# Editing a minibinder against a Cu-Zn superoxide dismutase

The target was a Cu-Zn superoxide dismutase from Myxococcota, possibly a single domain of it.

Target sequence: MRSAGRPLHIASLLTLTLLFGLGSAGCAGDDGGDDAGASLRAEATLAELGGSGVAGTVDFKAVDGGVEITATISGLPPGMKHGFHIHEEGDCSAADGTSAGGHFNPEGVDHGAPGDDPSHAGDLGNLNADDAGAASYSFVSSKLSLGDGGPADVVGRAVIVHAGVDDLMTQPTGDAGGRIACAVIILPND

Starting binder: MWTLVDVEQIPSKKGKYSLVFYFEDENGKQLQINVGSVSEEDAKEIIDLYLSGDDVKLAKKLIKLSPEKKILRKALEETTGEDFDDLEEEQ

Predicted structure:
Amino acid sequence: MRSAGRPLHIASLLTLTLLFGLGSAGCAGDDGGDDAGASLRAEATLAELGGSGVAGTVDFKAVDGGVEITATISGLPPGMKHGFHIHEEGDCSAADGTSAGGHFNPEGVDHGAPGDDPSHAGDLGNLNADDAGAASYSFVSSKLSLGDGGPADVVGRAVIVHAGVDDLMTQPTGDAGGRIACAVIILPND
Amino acid sequence: MWTLVDVEQIPSKKGKYSLVFYFEDENGKQLQINVGSVSEEDAKEIIDLYLSGDDVKLAKKLIKLSPEKKILRKALEETTGEDFDDLEEEQ
Repeated sequence: MRSAGRPLHIASLLTLTLLFGLGSAGCAGDDGGDDAGASLRAEATLAELGGSGVAGTVDFKAVDGGVEITATISGLPPGMKHGFHIHEEGDCSAADGTSAGGHFNPEGVDHGAPGDDPSHAGDLGNLNADDAGAASYSFVSSKLSLGDGGPADVVGRAVIVHAGVDDLMTQPTGDAGGRIACAVIILPND
Repeated sequence: MWTLVDVEQIPSKKGKYSLVFYFEDENGKQLQINVGSVSEEDAKEIIDLYLSGDDVKLAKKLIKLSPEKKILRKALEETTGEDFDDLEEEQ
């Protein structure tokens, strides 16, 4: 069967479309922690904002090449993308998430796609929520550090999930809309 | 078991691209893996290999470009049924 061809989506500067084929629930966390016991880690446990129902975990691991970010999230508005960012202030106390401030941007550069030049150190792109409102995500960022106290250190910053899609180009936020989950990035107690 | 099912290409500035790889398991669960800062030449080759269905060559290319992304390697090994451990020896 020669078939219908494989799906391919190309984002443009003017439009970013959600042209995924049949999206489905992602599988979490089978990959955790089988490596060296010496790698430094941090975690963020998402709390819903505004009664959104969003919950999940975001894990940070020091790796060669930077920081590996993995996330397992549920309760998302289903079947769409959601902006996913590290924000400068580790403060989720405001009910609308505004206490977290703007995107984590220690280099003072423009918003962009994850890993783009330029892009914010906190630019993680979008979570793709399946029909059950679940997302599983992985990215290795060369723009972040973990636990070194440097300007790009994620510890003590916040993770924010947005109601809308990050268009990856509108300054300064990608027009991602309101904040529906927030978590402070912390080192684990053990 | 992860199977590669979709790729998203995001044009970037200065002749670079970001790519998002979507994998699906036998239960229909999805995993997305972002790969940033890919040269124009590498992005074209990756997309051509993906569209042609040459997943073994695609996986070899991606693993060489991104050896630090062990989650990506595992997902590509499951997609192809291949073991790519020998690619790490060439560095």

All structures and changes in binding described here were computed, and none was confirmed by measurement.

## The binder's strands and their neighbouring loops

The first design changed K to R at position 14 and N to A at position 34. Predicted affinity fell sharply. Binder K14 had formed a salt bridge with target D117, while binder N34 had paired its backbone with target S138 and rested against F139. Arginine keeps the charge and alanine can still pair its backbone, so side-chain fit may have mattered, but the variant had no reliable pose to inspect.

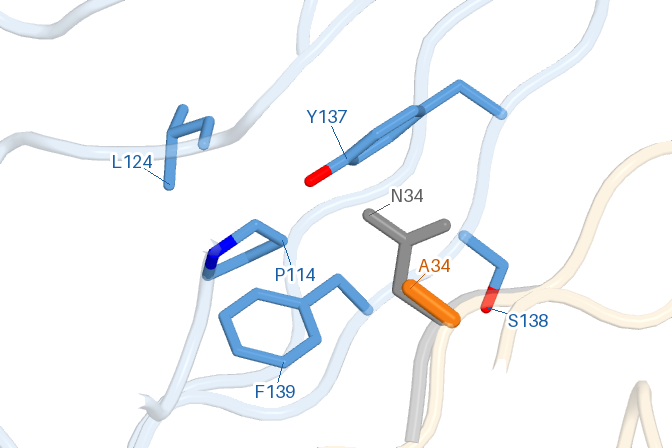
N to A at position 34 near target Y137, S138 and F139, with the old side chain gray, the new one orange and target residues blue. Here and below, any dashes link polar atoms that lie close in one sampled model; the text follows the consensus of the predictions, so the two can differ.

Next came V to L at position 7 and D to W at position 55. This design was predicted to bind about as well as the parent sequence. Binder V7 had touched target L8 and paired with the H9 backbone, whereas leucine made no lasting contact. Position 55 traded a salt bridge with target R6 for a nonpolar contact with target I10. The binder shifted, and new hydrogen bonds to target D116 and P118 may have offset the losses. Neither edit was kept.

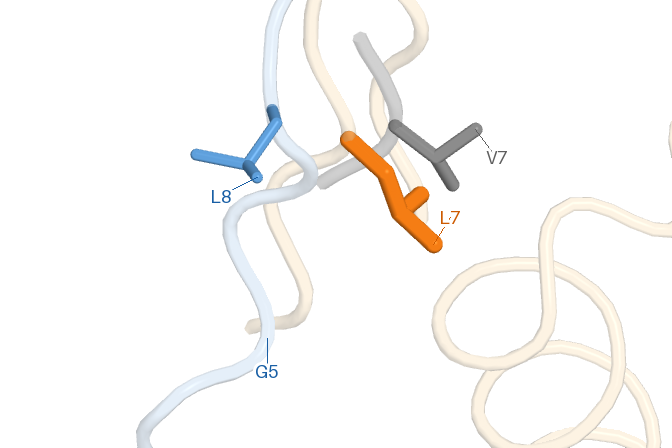
V to L at position 7, with target G5 and L8.

Changing E to D at position 8, E to Y at 24, I to E at 33 and D to W at 55 appeared to compromise predicted binding severely. Binder E8 had lain against target H9 and formed a salt bridge with K81, and binder I33 had contacted target S138. Shortening one side chain and charging the other could have disturbed both strands, though no dependable pose emerged.

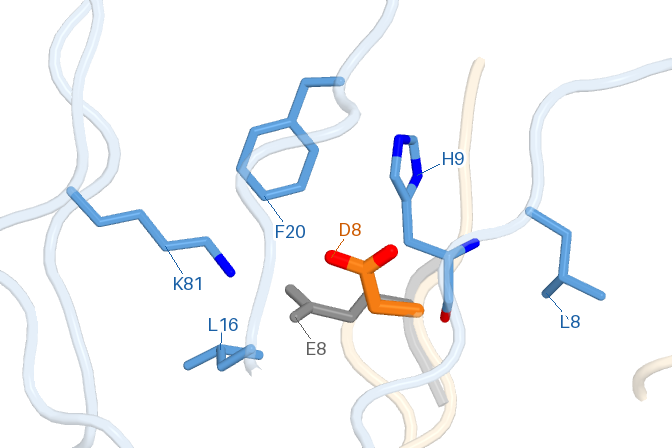
E to D at position 8, overlaid on the parent's pose near target H9 and K81.

The combination of W to K at position 2, S to L at 12, D to E at 55 and I to H at 71 seemed strongly unfavorable to modelled binding. The binder adopted a different pose. Position 12 exchanged its hydrogen bond to target D116 for contacts with target A113 and L168, and position 55 lost its salt bridge. Binder H71 only grazed target E68 and S138, which isoleucine had pressed against.

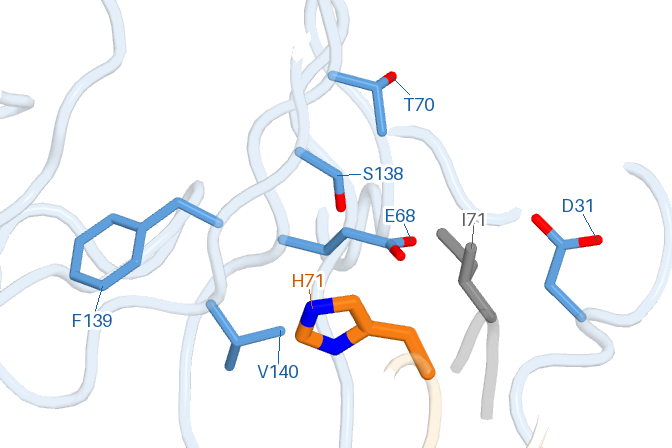
I to H at position 71, with target E68, T70 and S138.

## The binder's first and third strands

With V to Y at position 5 and E to L at position 8, predicted affinity dropped steeply. Binder V5 had only skimmed target P7, so there was little contact to lose there. Leucine at position 8 cannot form a salt bridge with target K81, a plausible cost, but the pose was too uncertain to check.

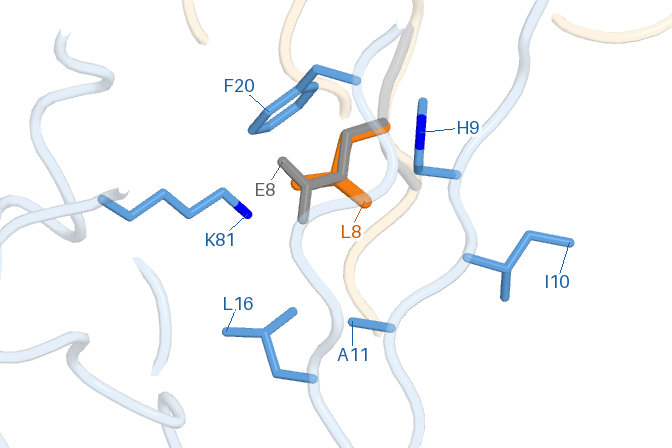
E to L at position 8, overlaid on the parent's pose near target H9 and K81.

A design with E to V at position 8 and Y to L at position 50 was predicted to bind far worse than the parent sequence. No trustworthy pose was found. Besides removing the charge at position 8, it removed a helix tyrosine that had lain against target R6 and P7 and hydrogen-bonded to the P7 backbone. Leucine has neither the ring nor the hydroxyl.

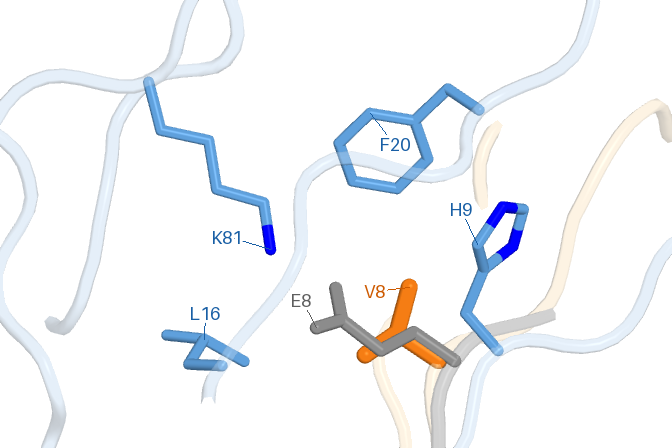
E to V at position 8, overlaid on the parent's pose near target H9 and K81.

Editing D to F at position 6, G to Y at 28, Q to L at 30 and L to V at 31 appeared to weaken computed binding greatly. The binder sat differently, with neither new aromatic residue holding the target. Binder V31 still met target S136, but hydrogen bonds from binder D6 to target H9 and from binder Q30 to target N128 were gone. Greasier side chains had apparently cost polar contacts without supplying replacements.

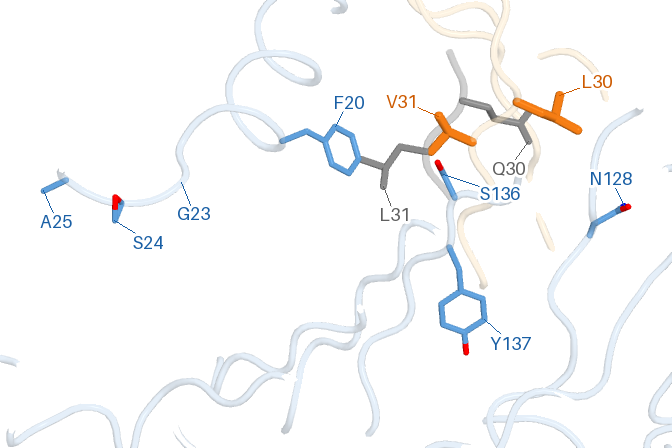
Q to L at position 30 and L to V at 31, with target N128, S136 and Y137.

## Around target D116 and V140

S to G at position 12, together with I to L at position 71, seemed favorable to predicted binding. Both positions actually loosened their contacts: glycine gave up the hydrogen bond to target D116, and leucine only brushed target E68 and S138. However, the binder shifted, bringing its K13 against target D116 and into a hydrogen bond with the P118 backbone. That may have helped, although the same contacts had appeared in the second design without a net gain. This became the parent sequence.

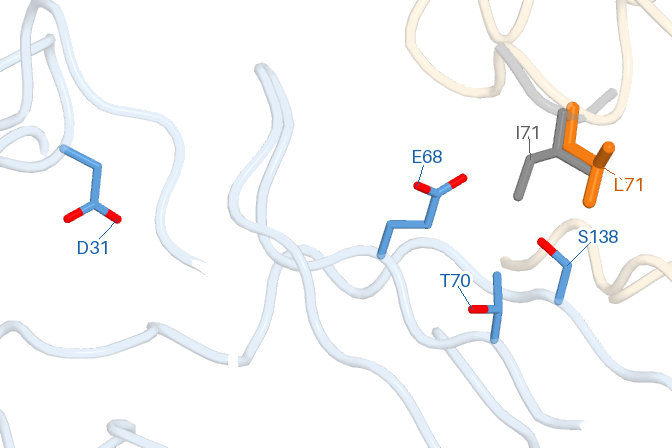
I to L at position 71, with target E68, T70 and S138.

After Q to K at position 9, L to Y at 31, D to E at 55 and E to R at 68, predicted affinity was much lower. The original residues had contacted the target's H9 and A11 backbone, S136, R6 and V140, respectively. With edits spread so widely and no credible pose, the cause remained unclear.

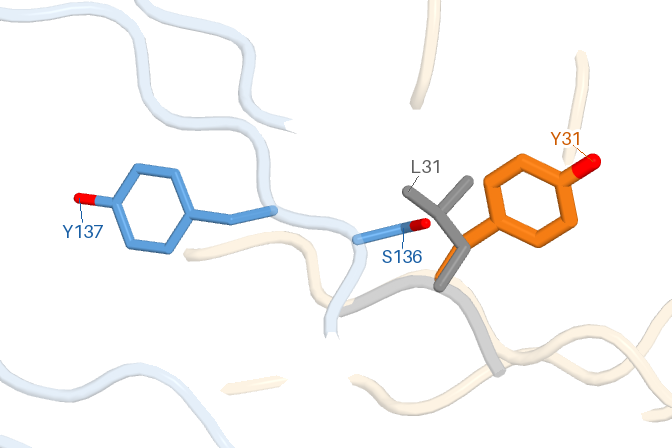
L to Y at position 31, overlaid on the parent's pose near target S136 and Y137.

The design with E to K at position 68 and L to S at position 71 bound far worse than the parent sequence in the prediction. In a shifted pose, binder K68 left target V140 for a salt bridge with target D64, and binder S71 hydrogen-bonded to target S138. These attractive-looking contacts did not explain the loss, though exposed polar pairs often gain little because they compete with water.

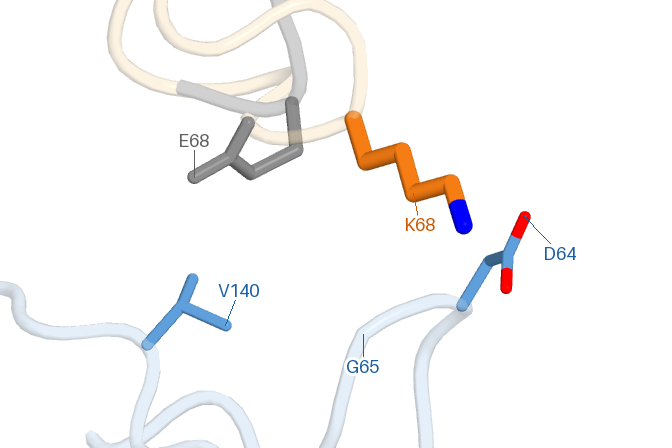
E to K at position 68, with target D64 and V140.

Changing D to N at position 6 and E to V at position 8 appeared to damage predicted binding badly. This removed both negative charges beside target H9, including the partner for target K81. The pose was unresolved, so lost charge complementarity remained only a possible explanation.

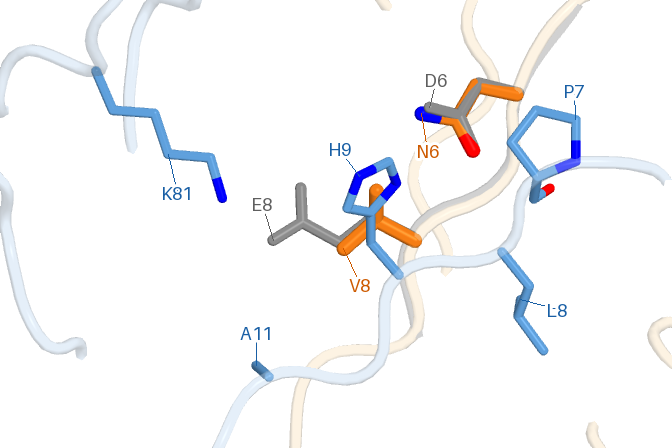
D to N at position 6 and E to V at 8, overlaid on the parent's pose near target P7, H9 and K81.

Combining S to L at position 18, E to G at 68, K to F at 69 and A to L at 75 seemed to favor modelled binding. Where binder K69 had touched only target V140, phenylalanine spread across target E68, S138, F139 and V140. A broad ring plausibly suited this partly nonpolar surface, and the neighbouring glycine may have helped it settle. Binder L18 replaced a hydrogen bond to the target P114 backbone with a nonpolar contact, while binder L75 had no consistent contact.

As the pose shifted, binder L31 and N34 engaged target Y137, and binder Q30 lost its hydrogen bond to target N128. No single edit could be credited, and all four entered the parent sequence.

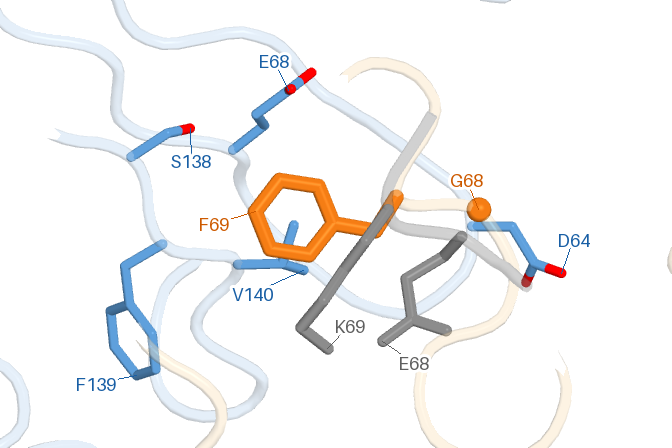
K to F at position 69 and E to G at 68, with target E68, S138, F139 and V140.

## The first strand and the rim of the interface

Following L to F at position 4, E to D at 8, P to Y at 67 and L to I at 71, predicted affinity declined substantially. Binder D8 kept the salt bridge to target K81 but lost the contact with H9, suggesting that length mattered as well as charge. Position 4 lost its backbone hydrogen bond to target R6, and the shifted binder's I33 left target S138. New contacts from binder F4, Y67 and I71 to target L16, D64 and E68, respectively, evidently did not compensate.

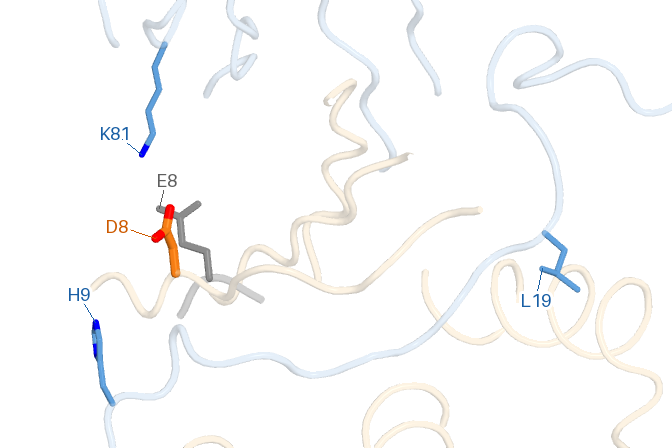
E to D at position 8, with target H9 and K81.

A design carrying D to M at position 6, E to W at 8, E to Y at 24 and Q to T at 30 was expected to bind much more weakly than the parent sequence. Binder W8 leaned on target K81 but could form no salt bridge, M6 lost the hydrogen bond to target H9, and T30 left target L22. Binder V7 also lost its backbone pairing with target H9, suggesting that the first strand had begun to peel away.

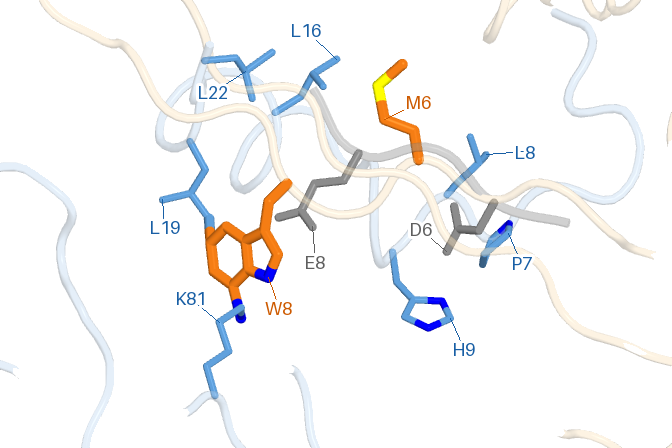
E to W at position 8 and D to M at 6, with target P7, H9 and K81.

Editing K to Q at position 14, I to K at 33, L to F at 51 and F to V at 69 appeared to cut predicted binding sharply. Binder K33 still met target S138, but Q14 offered only a hydrogen bond to the target D117 backbone in place of the salt bridge. Binder F51 and V7 both lost target L8 as the pose moved. The smaller V69 reached only target V140, consistent with the ring's breadth being useful.

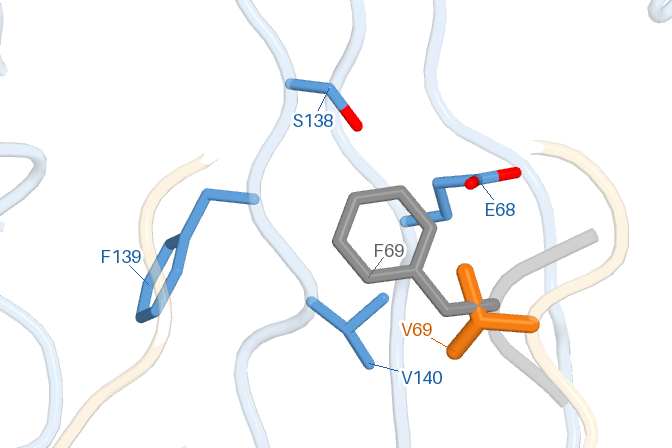
F to V at position 69, with target E68, S138, F139 and V140.

W to Y at position 2, Q to K at 9, G to S at 12 and Q to R at 30 together seemed inconsequential for predicted binding. Position 2 still lacked a stable contact, and binder K9 preserved the pairing with target H9 and A11, which runs through the backbone. Binder S12 regained its hydrogen bond to target D116, and R30 added one to the target L22 backbone. The extra bonds brought no clear gain, and the edits were not kept.

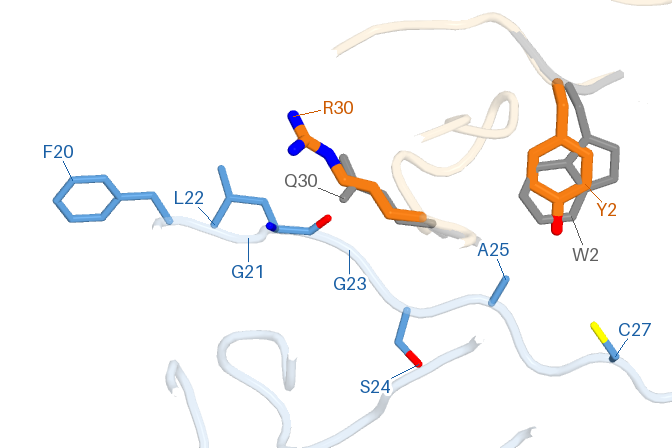
Q to R at position 30 and W to Y at 2, with target F20, L22 and S24.

## What this target wants from a binder

The best design overall carried G12, L18, G68, F69, L71 and L75. It had a confidently modelled interface and was predicted to bind far better than the starting binder.

Final sequence: MWTLVDVEQIPGKKGKYLLVFYFEDENGKQLQINVGSVSEEDAKEIIDLYLSGDDVKLAKKLIKLSPGFKLLRKLLEETTGEDFDDLEEEQ

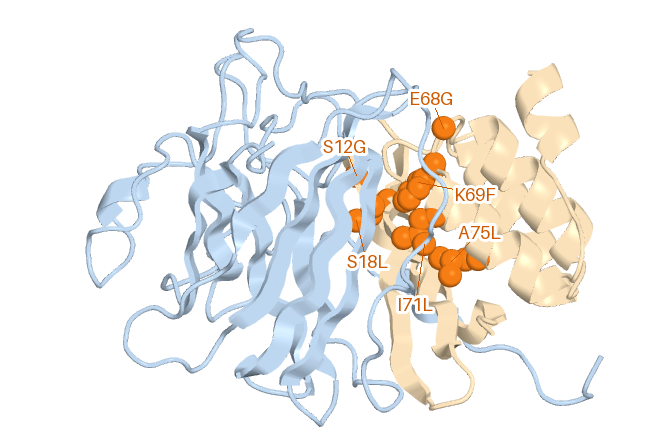
The final complex, with the target pale blue, the binder pale orange and side chains that differ from the start shown as orange spheres.

The predictions favored a binder anchored by backbone pairing, with its positions 7 and 9 along target H9 and A11, and positions 32 and 34 along target S136 and S138. Because edits always came in groups, the side-chain preferences are inferences.

The favored designs kept acidic binder residues D6 and E8 beside target H9 and K81, and binder K14 opposite target D117, with K13 reaching the same loop. Binder V7, I47 and L51 supplied aliphatic contacts to target L8, and binder Y50 covered target R6 and P7. The best design added a leucine at position 18 against target P114 and an aromatic ring at 69 across target S138 to V140.

The predictions argued most consistently against replacing binder E8: every design that did so fared far worse, even with aspartate. They also discouraged removing the acid at position 6, shrinking the ring at 69, placing polar residues at 71 or charging position 33. An added hydrogen bond or salt bridge was no guarantee of better predicted binding.